How does a binder grip a patch of greasy side chains when charged groups lie all around it? That is the problem posed by this site on a DUF6894 domain-containing protein from Mesorhizobium, where strands and helix present aromatic and aliphatic residues among arginines and carboxylates. Covering the first kind is usually favorable, while burying the second without a partner is costly.

The target sequence is: MPKFFFDVSDGGEVYHDARGVILPNEDSAKLRGCEIVTRLVVGTHHPKDESRELLCTIRDMAGRPMMKIRVESGAPVVSEETESPSAEE

The binder, a nanobody, starts as: QVQLVETGGGLVQAGGSLRLSCAASGRLFAISTVAWFRQAPGTEREFVALINWDGGTNYADSVKGRFVISRDNDKNMAYLQMNSLKSEDTAIYYCGAAIIEDDDYLRERDDYDYWGQGTQVTVSS

The predicted pose of the binder on its target:
């Protein structure tokens, strides 16, 4: 099964996931990323600093970002990363 | 980052109970698996119990039915309720956290990213 890496930022501090999580597919990774940001929103319902931003970046085994997950209006929003647009074979 | 502090250790008679607390600082606690490990003199640190971020638990065979792990994400706390204590439960107990992991098999010391300083539990007969 493939391995995915979940980097997390809260607007100031960054957790770089060096271990990774083995998950069946990209849909499972997306679901995990949505859970991550949702749980972080709940854990910060008493924040003193409203300028903070939650971001989960999911990377593959090559270290390449595959998708980013943010919170908008209290809900996770997924942005898929594209291949390099100028990449040629 | 997560900082962990254990409390609740002490001296207790065999058959007694203690409740250990693990206070966490940092927002990442809510997306962590939390575990208790213990280390007696002359031994390696051994797994005791874990609780996943969604509430799933797993226990070492030696403590099943006697120990209960729990967590309170609103307070950034994890707990280990230890009942029917035996002399072989005497050890330093450590709280560890693994960010983003929710696997029931995180039983090795190296599976965990952050550790507390430990709290001593001594069970006398």
């Amino acid at each position: 099964m493939p391995k995915f890496f979940f980097d997390v930022s809260d607007g100031g501090e960054v957790y770089h996931d060096a271990r990774g999580v083995i998950l069946p597919n990209e849909d499972s990774a997306k679901l995990r990323g949505c859970e991550i940001v949702t749980r972080l929103v709940v854990g910060t319902h008493h924040p003193k600093d409203e300028s903070r931003e939650l971001l989960c970046t999911i990377r593959d085994m090559a270290g390449r970002p595959m998708m980013k997950i943010r919170v908008e209006s209290g809900a996770p929003v997924v942005s898929e990363e594209t291949e390099s647009p100028s990449a040629e074979e | 980052q997560v900082q962990l502090v254990e409390t609740g250790g002490g001296l207790v008679q065999a058959g007694g109970s203690l409740r250990l607390s693990c206070a966490a600082s940092g927002r990442l606690f809510a997306i962590s698996t939390v575990a208790w490990f213990r280390q007696a003199p002359g031994t390696e640190r051994e797994f005791v119990a874990l609780i996943n971020w969604d509430g799933g638990t797993n226990y070492a065979d030696s403590v099943k039915g006697r120990f209960v792990i729990s967590r309170d994400n609103d307070k950034n706390m994890a707990y280990l309720q230890m009942n029917s204590l035996k002399s072989e439960d005497t050890a330093i107990y450590y709280c560890g956290a693994a960010i983003i992991e929710d696997d029931d098999y995180l039983r090795e010391r190296d599976d965990y990213d952050y550790w507390g300083q430990g709290t001593q539990v001594t069970v006398s007969s």

Residues are numbered sequentially along each chain, without an antibody numbering scheme. All structures and outcomes here are computed predictions rather than measurements, and real binding may differ. Each mutant is made from the running best, initially the starting design, and compared with it.

Q: The binder's Tyr105, in CDR3, has no lasting contact with the target. What does Y105G do?

A: It is predicted to be tolerated, and the running best stands. Glycine makes no lasting contact either, suggesting that the ring contributes little.

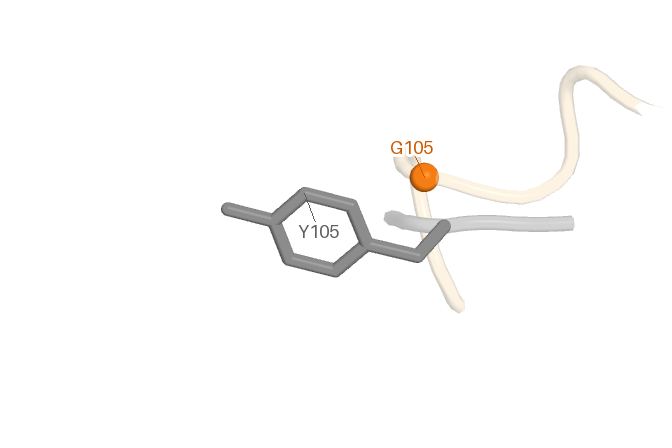
Y105G, with the old side chain gray and the new residue orange; target residues, blue in close-ups, are too distant to appear. In every panel, a dashed line is a polar contact in that particular model; the discussion ignores those that don't recur across predictions.

Q: Binder Ile31, in CDR1, rests against target Ile36 and Leu40, and Ile99, in CDR3, against target Tyr15. How does I31F/I99Y fare?

A: This mutant is predicted to bind more weakly and is dropped. It cannot be placed reliably on the target, so contacts offer no explanation.

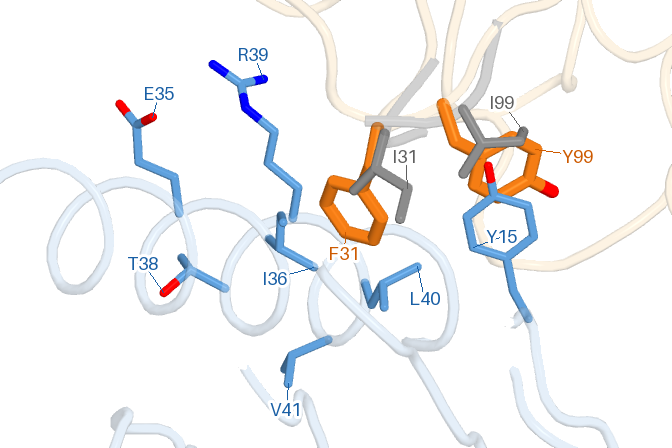
I31F/I99Y laid onto the earlier design's pose, near target Tyr15, Ile36 and Leu40.

Q: Leu28, in the binder's CDR1, touches target Tyr15. What follows from L28F?

A: Predicted affinity is higher, and the mutant becomes the running best. The ring lies against target Val8, Asp10, Glu13, Val14, Tyr15 and Leu40, reaching from strands to helix. That broader coverage probably outweighs a lost salt bridge between binder Asp102 and target Arg32.

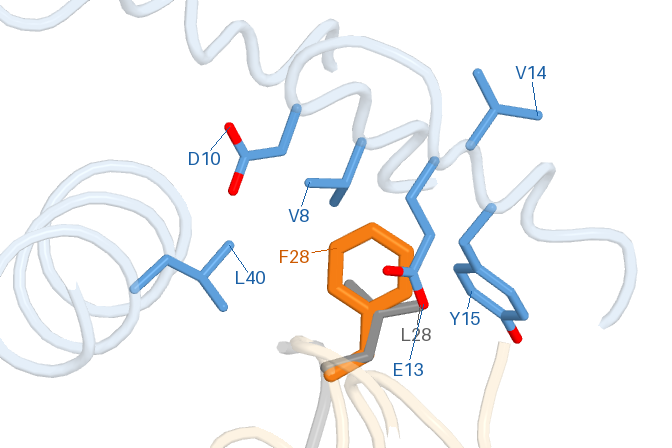
L28F among target Val8, Asp10, Glu13, Val14, Tyr15 and Leu40.

Q: In CDR3, Ile99 meets target Tyr15, and Asp110 has a backbone hydrogen bond with target Arg19. What about I99P/D110G?

A: Predicted affinity is about the same, so neither mutation is kept. Proline still meets Tyr15, while glycine only grazes Arg19, so that hydrogen bond seems dispensable.

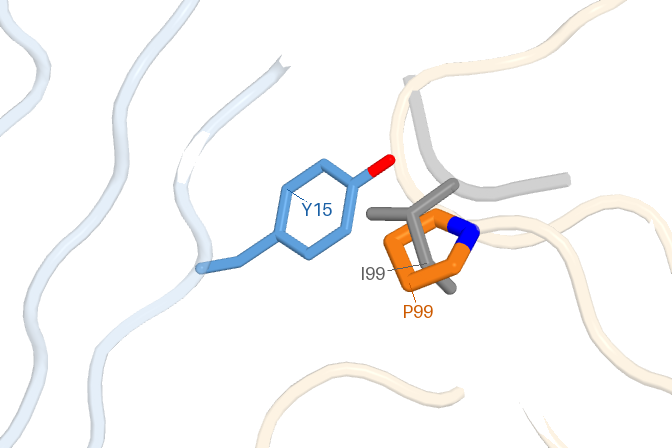
I99P beside target Tyr15.

Q: Arg27, in CDR1, forms a salt bridge with target Asp10 and a backbone hydrogen bond with Glu13. Tyr112, in CDR3, just brushes target Arg19. What happens with R27L/Y112G?

A: The pair is predicted to be severely damaging and is discarded. No dependable pose emerges. Losing the charged partner for Asp10 may matter, as may loosening CDR3 with glycine.

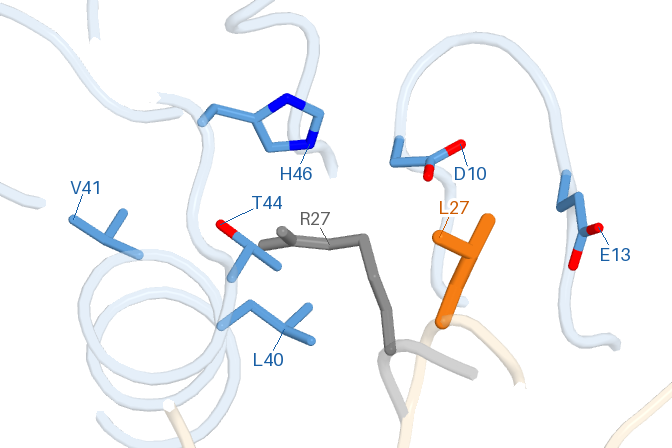
R27L near target Asp10, Glu13 and Thr44.

Q: Binder Arg27 pairs with target Asp10, and Asp113, in CDR3, forms a salt bridge with target Arg19. How does R27K/D113E compare?

A: It outperforms the running best in silico, and both mutations are carried forward. Lys27 hydrogen-bonds to the backbone of target Asp10 and keeps the bond with Glu13, while Glu113 touches and hydrogen-bonds to target Tyr15. Both salt bridges go, so well-placed hydrogen bonds may be worth more here, though the credit cannot be divided.

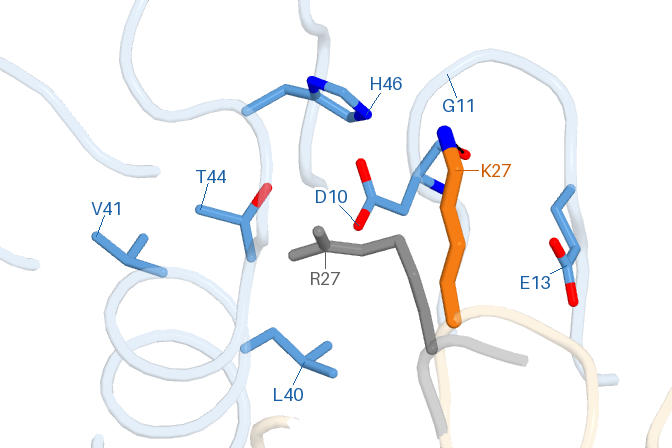
R27K beside target Asp10, Gly11 and Glu13.

Q: Ile100, in CDR3, nestles among target Phe6, Tyr15 and Ile36, with a backbone hydrogen bond to Arg32. What does I100Y bring?

A: Predicted affinity is far lower, and isoleucine stays. Tyrosine gives up those contacts, instead touching target Val21 and hydrogen-bonding to Asp17. The large, polar-tipped ring apparently does not fit the hydrophobic cluster.

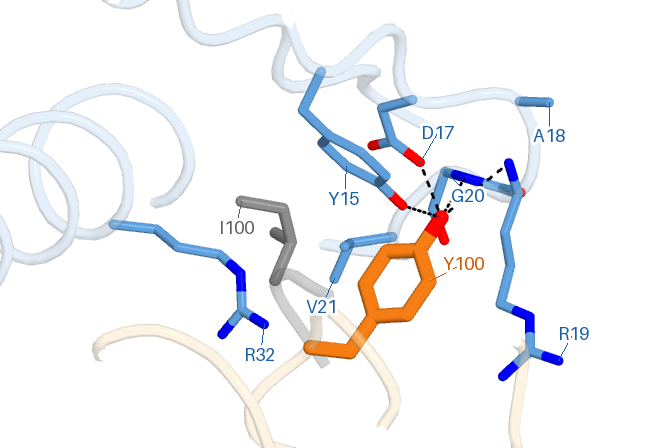
I100Y with target Tyr15, Asp17, Val21 and Arg32.

Q: Trp53, in CDR2, lies across target Arg32, Glu35, Ile36 and Arg39, and Glu101, in CDR3, leans on target Arg19. Where does W53F/E101S lead?

A: To a poorer predicted binder, which is set aside. Ser101 hydrogen-bonds to Arg19, but Phe53 holds on to Arg39 alone. Reduced coverage of the helix is the likely cause, although neither mutation is tested separately.

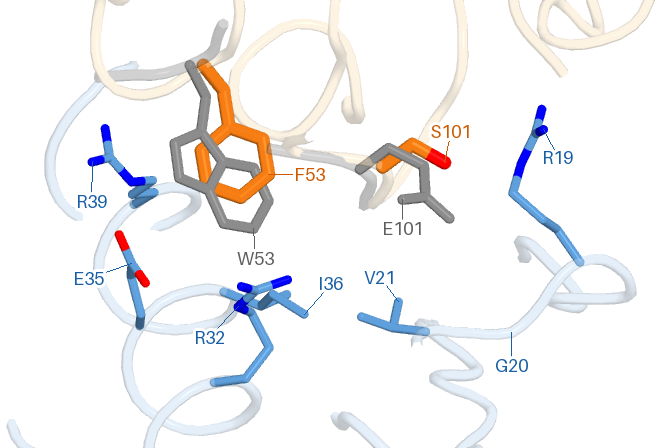
W53F/E101S with target Arg19, Arg32, Glu35, Ile36 and Arg39.

Q: Asp54, in CDR2, scarcely reaches target Arg39, and binder Ile99 sits against target Tyr15. What is the effect of D54W/I99F?

A: The mutant is predicted to bind about as tightly and is not adopted. Trp54 covers target Glu35 and Arg39, Phe99 stays on Tyr15, and binder Glu101 shifts from target Arg19 to Val21. Extra contact need not raise predicted affinity.

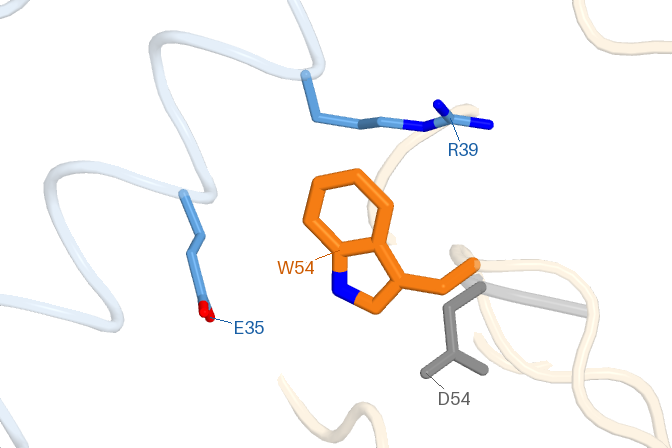
D54W beside target Glu35 and Arg39.

Q: Binder Lys27 hydrogen-bonds with target Asp10 and Glu13, while binder Ile100 contacts target Phe6, Tyr15 and Ile36. How does K27I/I100L perform?

A: It underperforms in silico and is left behind. Leu100 keeps the hydrophobic contacts and adds target Val8 and Asp17. Ile27 touches target Asp10 and Thr44 but loses the hydrogen bonds. That loss is a plausible cause, though leucine's different shape may contribute.

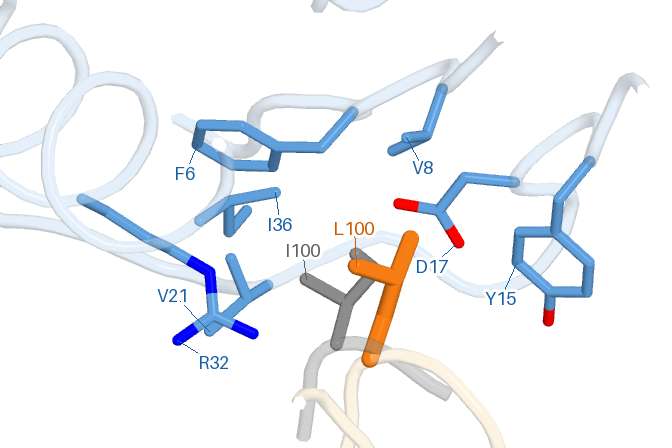
I100L among target Phe6, Val8, Tyr15, Asp17 and Ile36.

Q: In CDR3, Ile99 touches target Tyr15, and Asp102 lies near the like charge of target Glu35. What comes of I99F/D102P?

A: This mutant is predicted to bind more tightly and becomes the running best. Phe99 keeps Tyr15, and Pro102 lightly brushes target Arg32. Binder Phe28 gains target Ser9, and binder Ile100 gains target Val21. Relief of charge repulsion may help, since I99F brings no gain alongside D54W, but neither mutation is isolated.

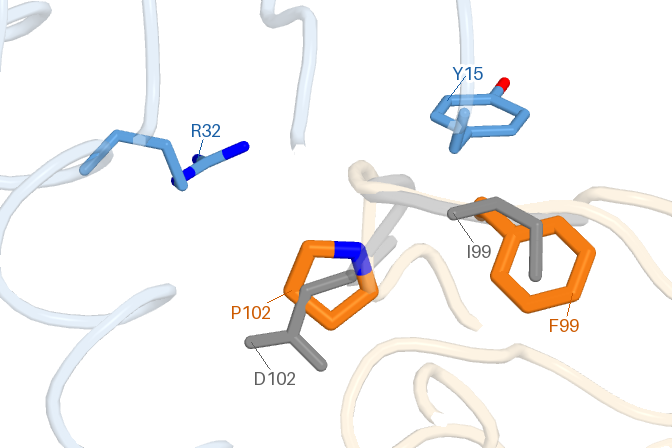
I99F/D102P with target Tyr15 and Arg32.

Q: Binder Glu101 now rests on target Val21, and binder Tyr105 still lacks a stable partner. What does E101K/Y105G change?

A: Predicted affinity hardly moves, and neither mutation is retained. Lys101 lies against target Arg19 despite their shared charge, perhaps because water screens them.

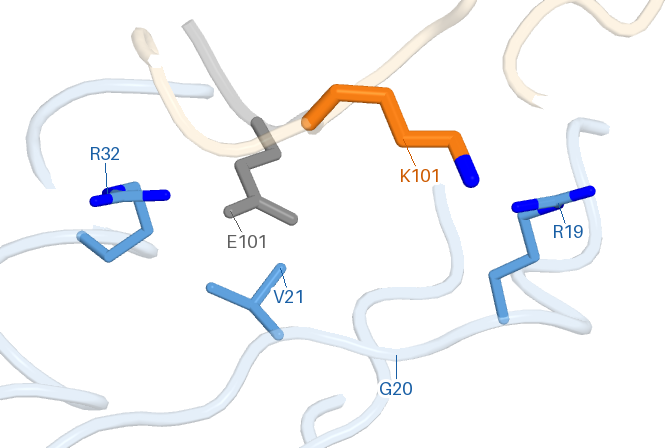
E101K near target Arg19, Gly20, Val21 and Arg32.

Q: Binder Phe99 lies against target Tyr15. What is the result of F99V?

A: The mutation is predicted to be damaging, so phenylalanine remains. Valine still touches Tyr15 and adds a backbone hydrogen bond with target Arg19, but binder Phe28 and Ile100 lose target Ser9 and Val21, respectively. The phenyl ring may help seat these neighbors.

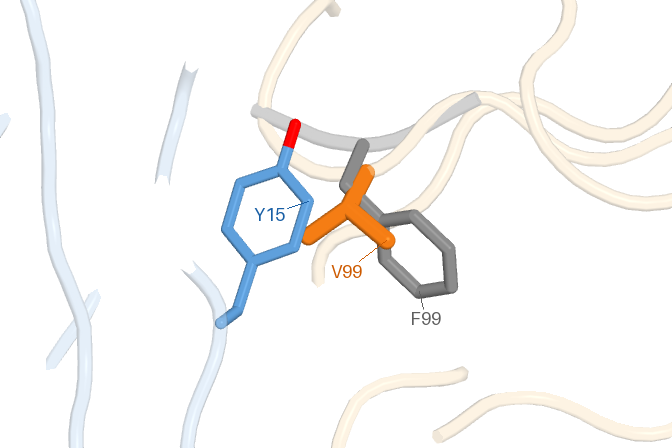
F99V beside target Tyr15.

Q: Binder Asp54 makes only glancing contact with target Arg39. What if D54R reverses its charge?

A: The reversal is predicted to be tolerated, leaving the running best unchanged. Arg54 forms a salt bridge with target Glu35 but approaches Arg32 and Arg39, so attraction and repulsion may cancel.

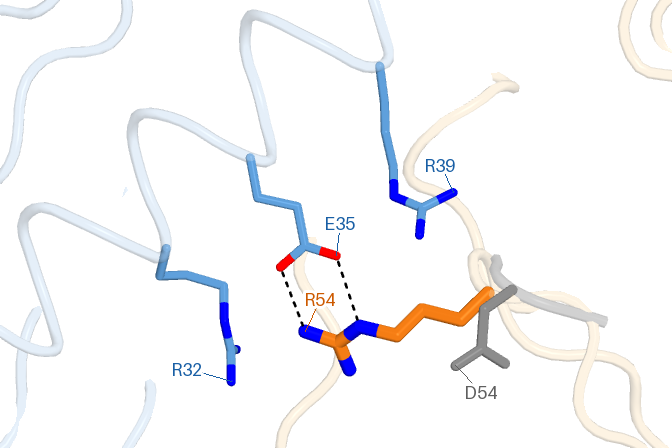
D54R with target Arg32, Glu35 and Arg39.

Q: Val34, in CDR1, has no consistent target contact, and binder Asp54 skims target Arg39. How does V34M/D54R do?

A: It is a comparable predicted binder and is not taken forward. Met34 finds no stable partner, and Arg54 meets the same mixture of charges, probably with the same trade-off.

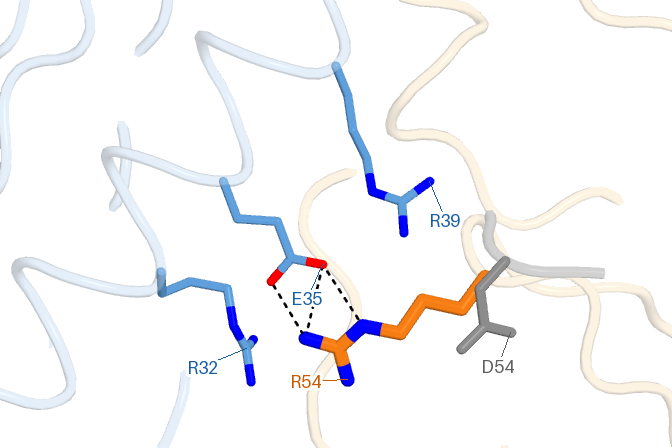
D54R in the double mutant, near target Arg32, Glu35 and Arg39.

Q: Binder Ile100 contacts target Phe6, Tyr15, Val21 and Ile36, and binder Glu113 hydrogen-bonds to Tyr15. What happens with I100E/E113R?

A: Predicted affinity is lower, and the mutant is rejected. Glu100 puts a charge among hydrophobic residues and near target Asp17, while Arg113 loses hold of the target. Either could account for the decline.

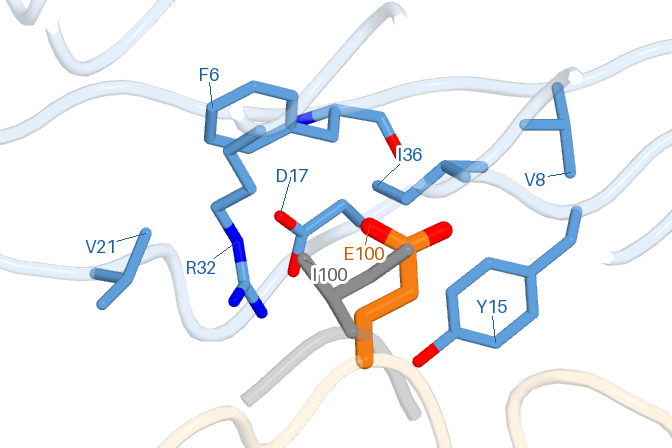
I100E among target Phe6, Tyr15, Asp17, Val21 and Ile36.

The best design overall carries R27K/L28F/I99F/D102P/D113E. It is a far better predicted binder than the start, and its interface is modelled with moderate confidence.

Its sequence is: QVQLVETGGGLVQAGGSLRLSCAASGKFFAISTVAWFRQAPGTEREFVALINWDGGTNYADSVKGRFVISRDNDKNMAYLQMNSLKSEDTAIYYCGAAFIEPDDYLRERDDYEYWGQGTQVTVSS

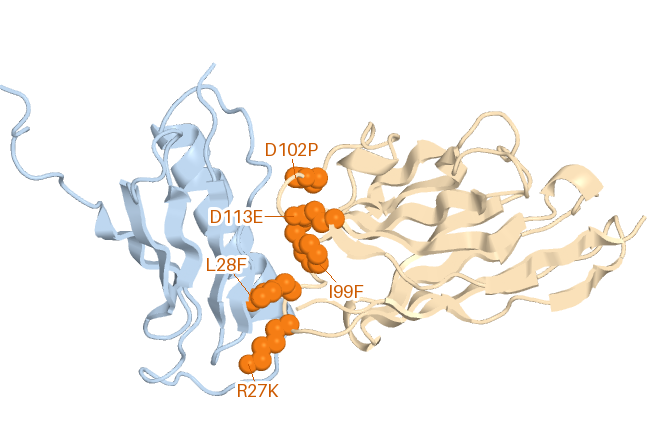
The final complex, with the target pale blue, the binder pale orange and side chains that differ from the start as orange spheres.

The predictions favor a binder with a closely fitted hydrophobic center. Phe28 spans the target's strands and reaches its helix, Ile100 supplies an aliphatic side chain against target Phe6, Tyr15 and Ile36, and Phe99 sets a ring against Tyr15. Binder Ile31 and the broad Trp53 cover the helix. At the edges, the favored design has long hydrogen-bonding side chains, Lys27 for target Asp10 and Glu113 for target Tyr15, and no negative charge at binder position 102. The evidence for these helix and edge positions comes only from paired mutations.

The predictions argue against tyrosine at binder position 100 and valine at 99. Less certainly, they disfavor a charge at 100, an aliphatic residue at 27 and a smaller ring at 53. The changes tried at 54 and 105 offer no predicted gain.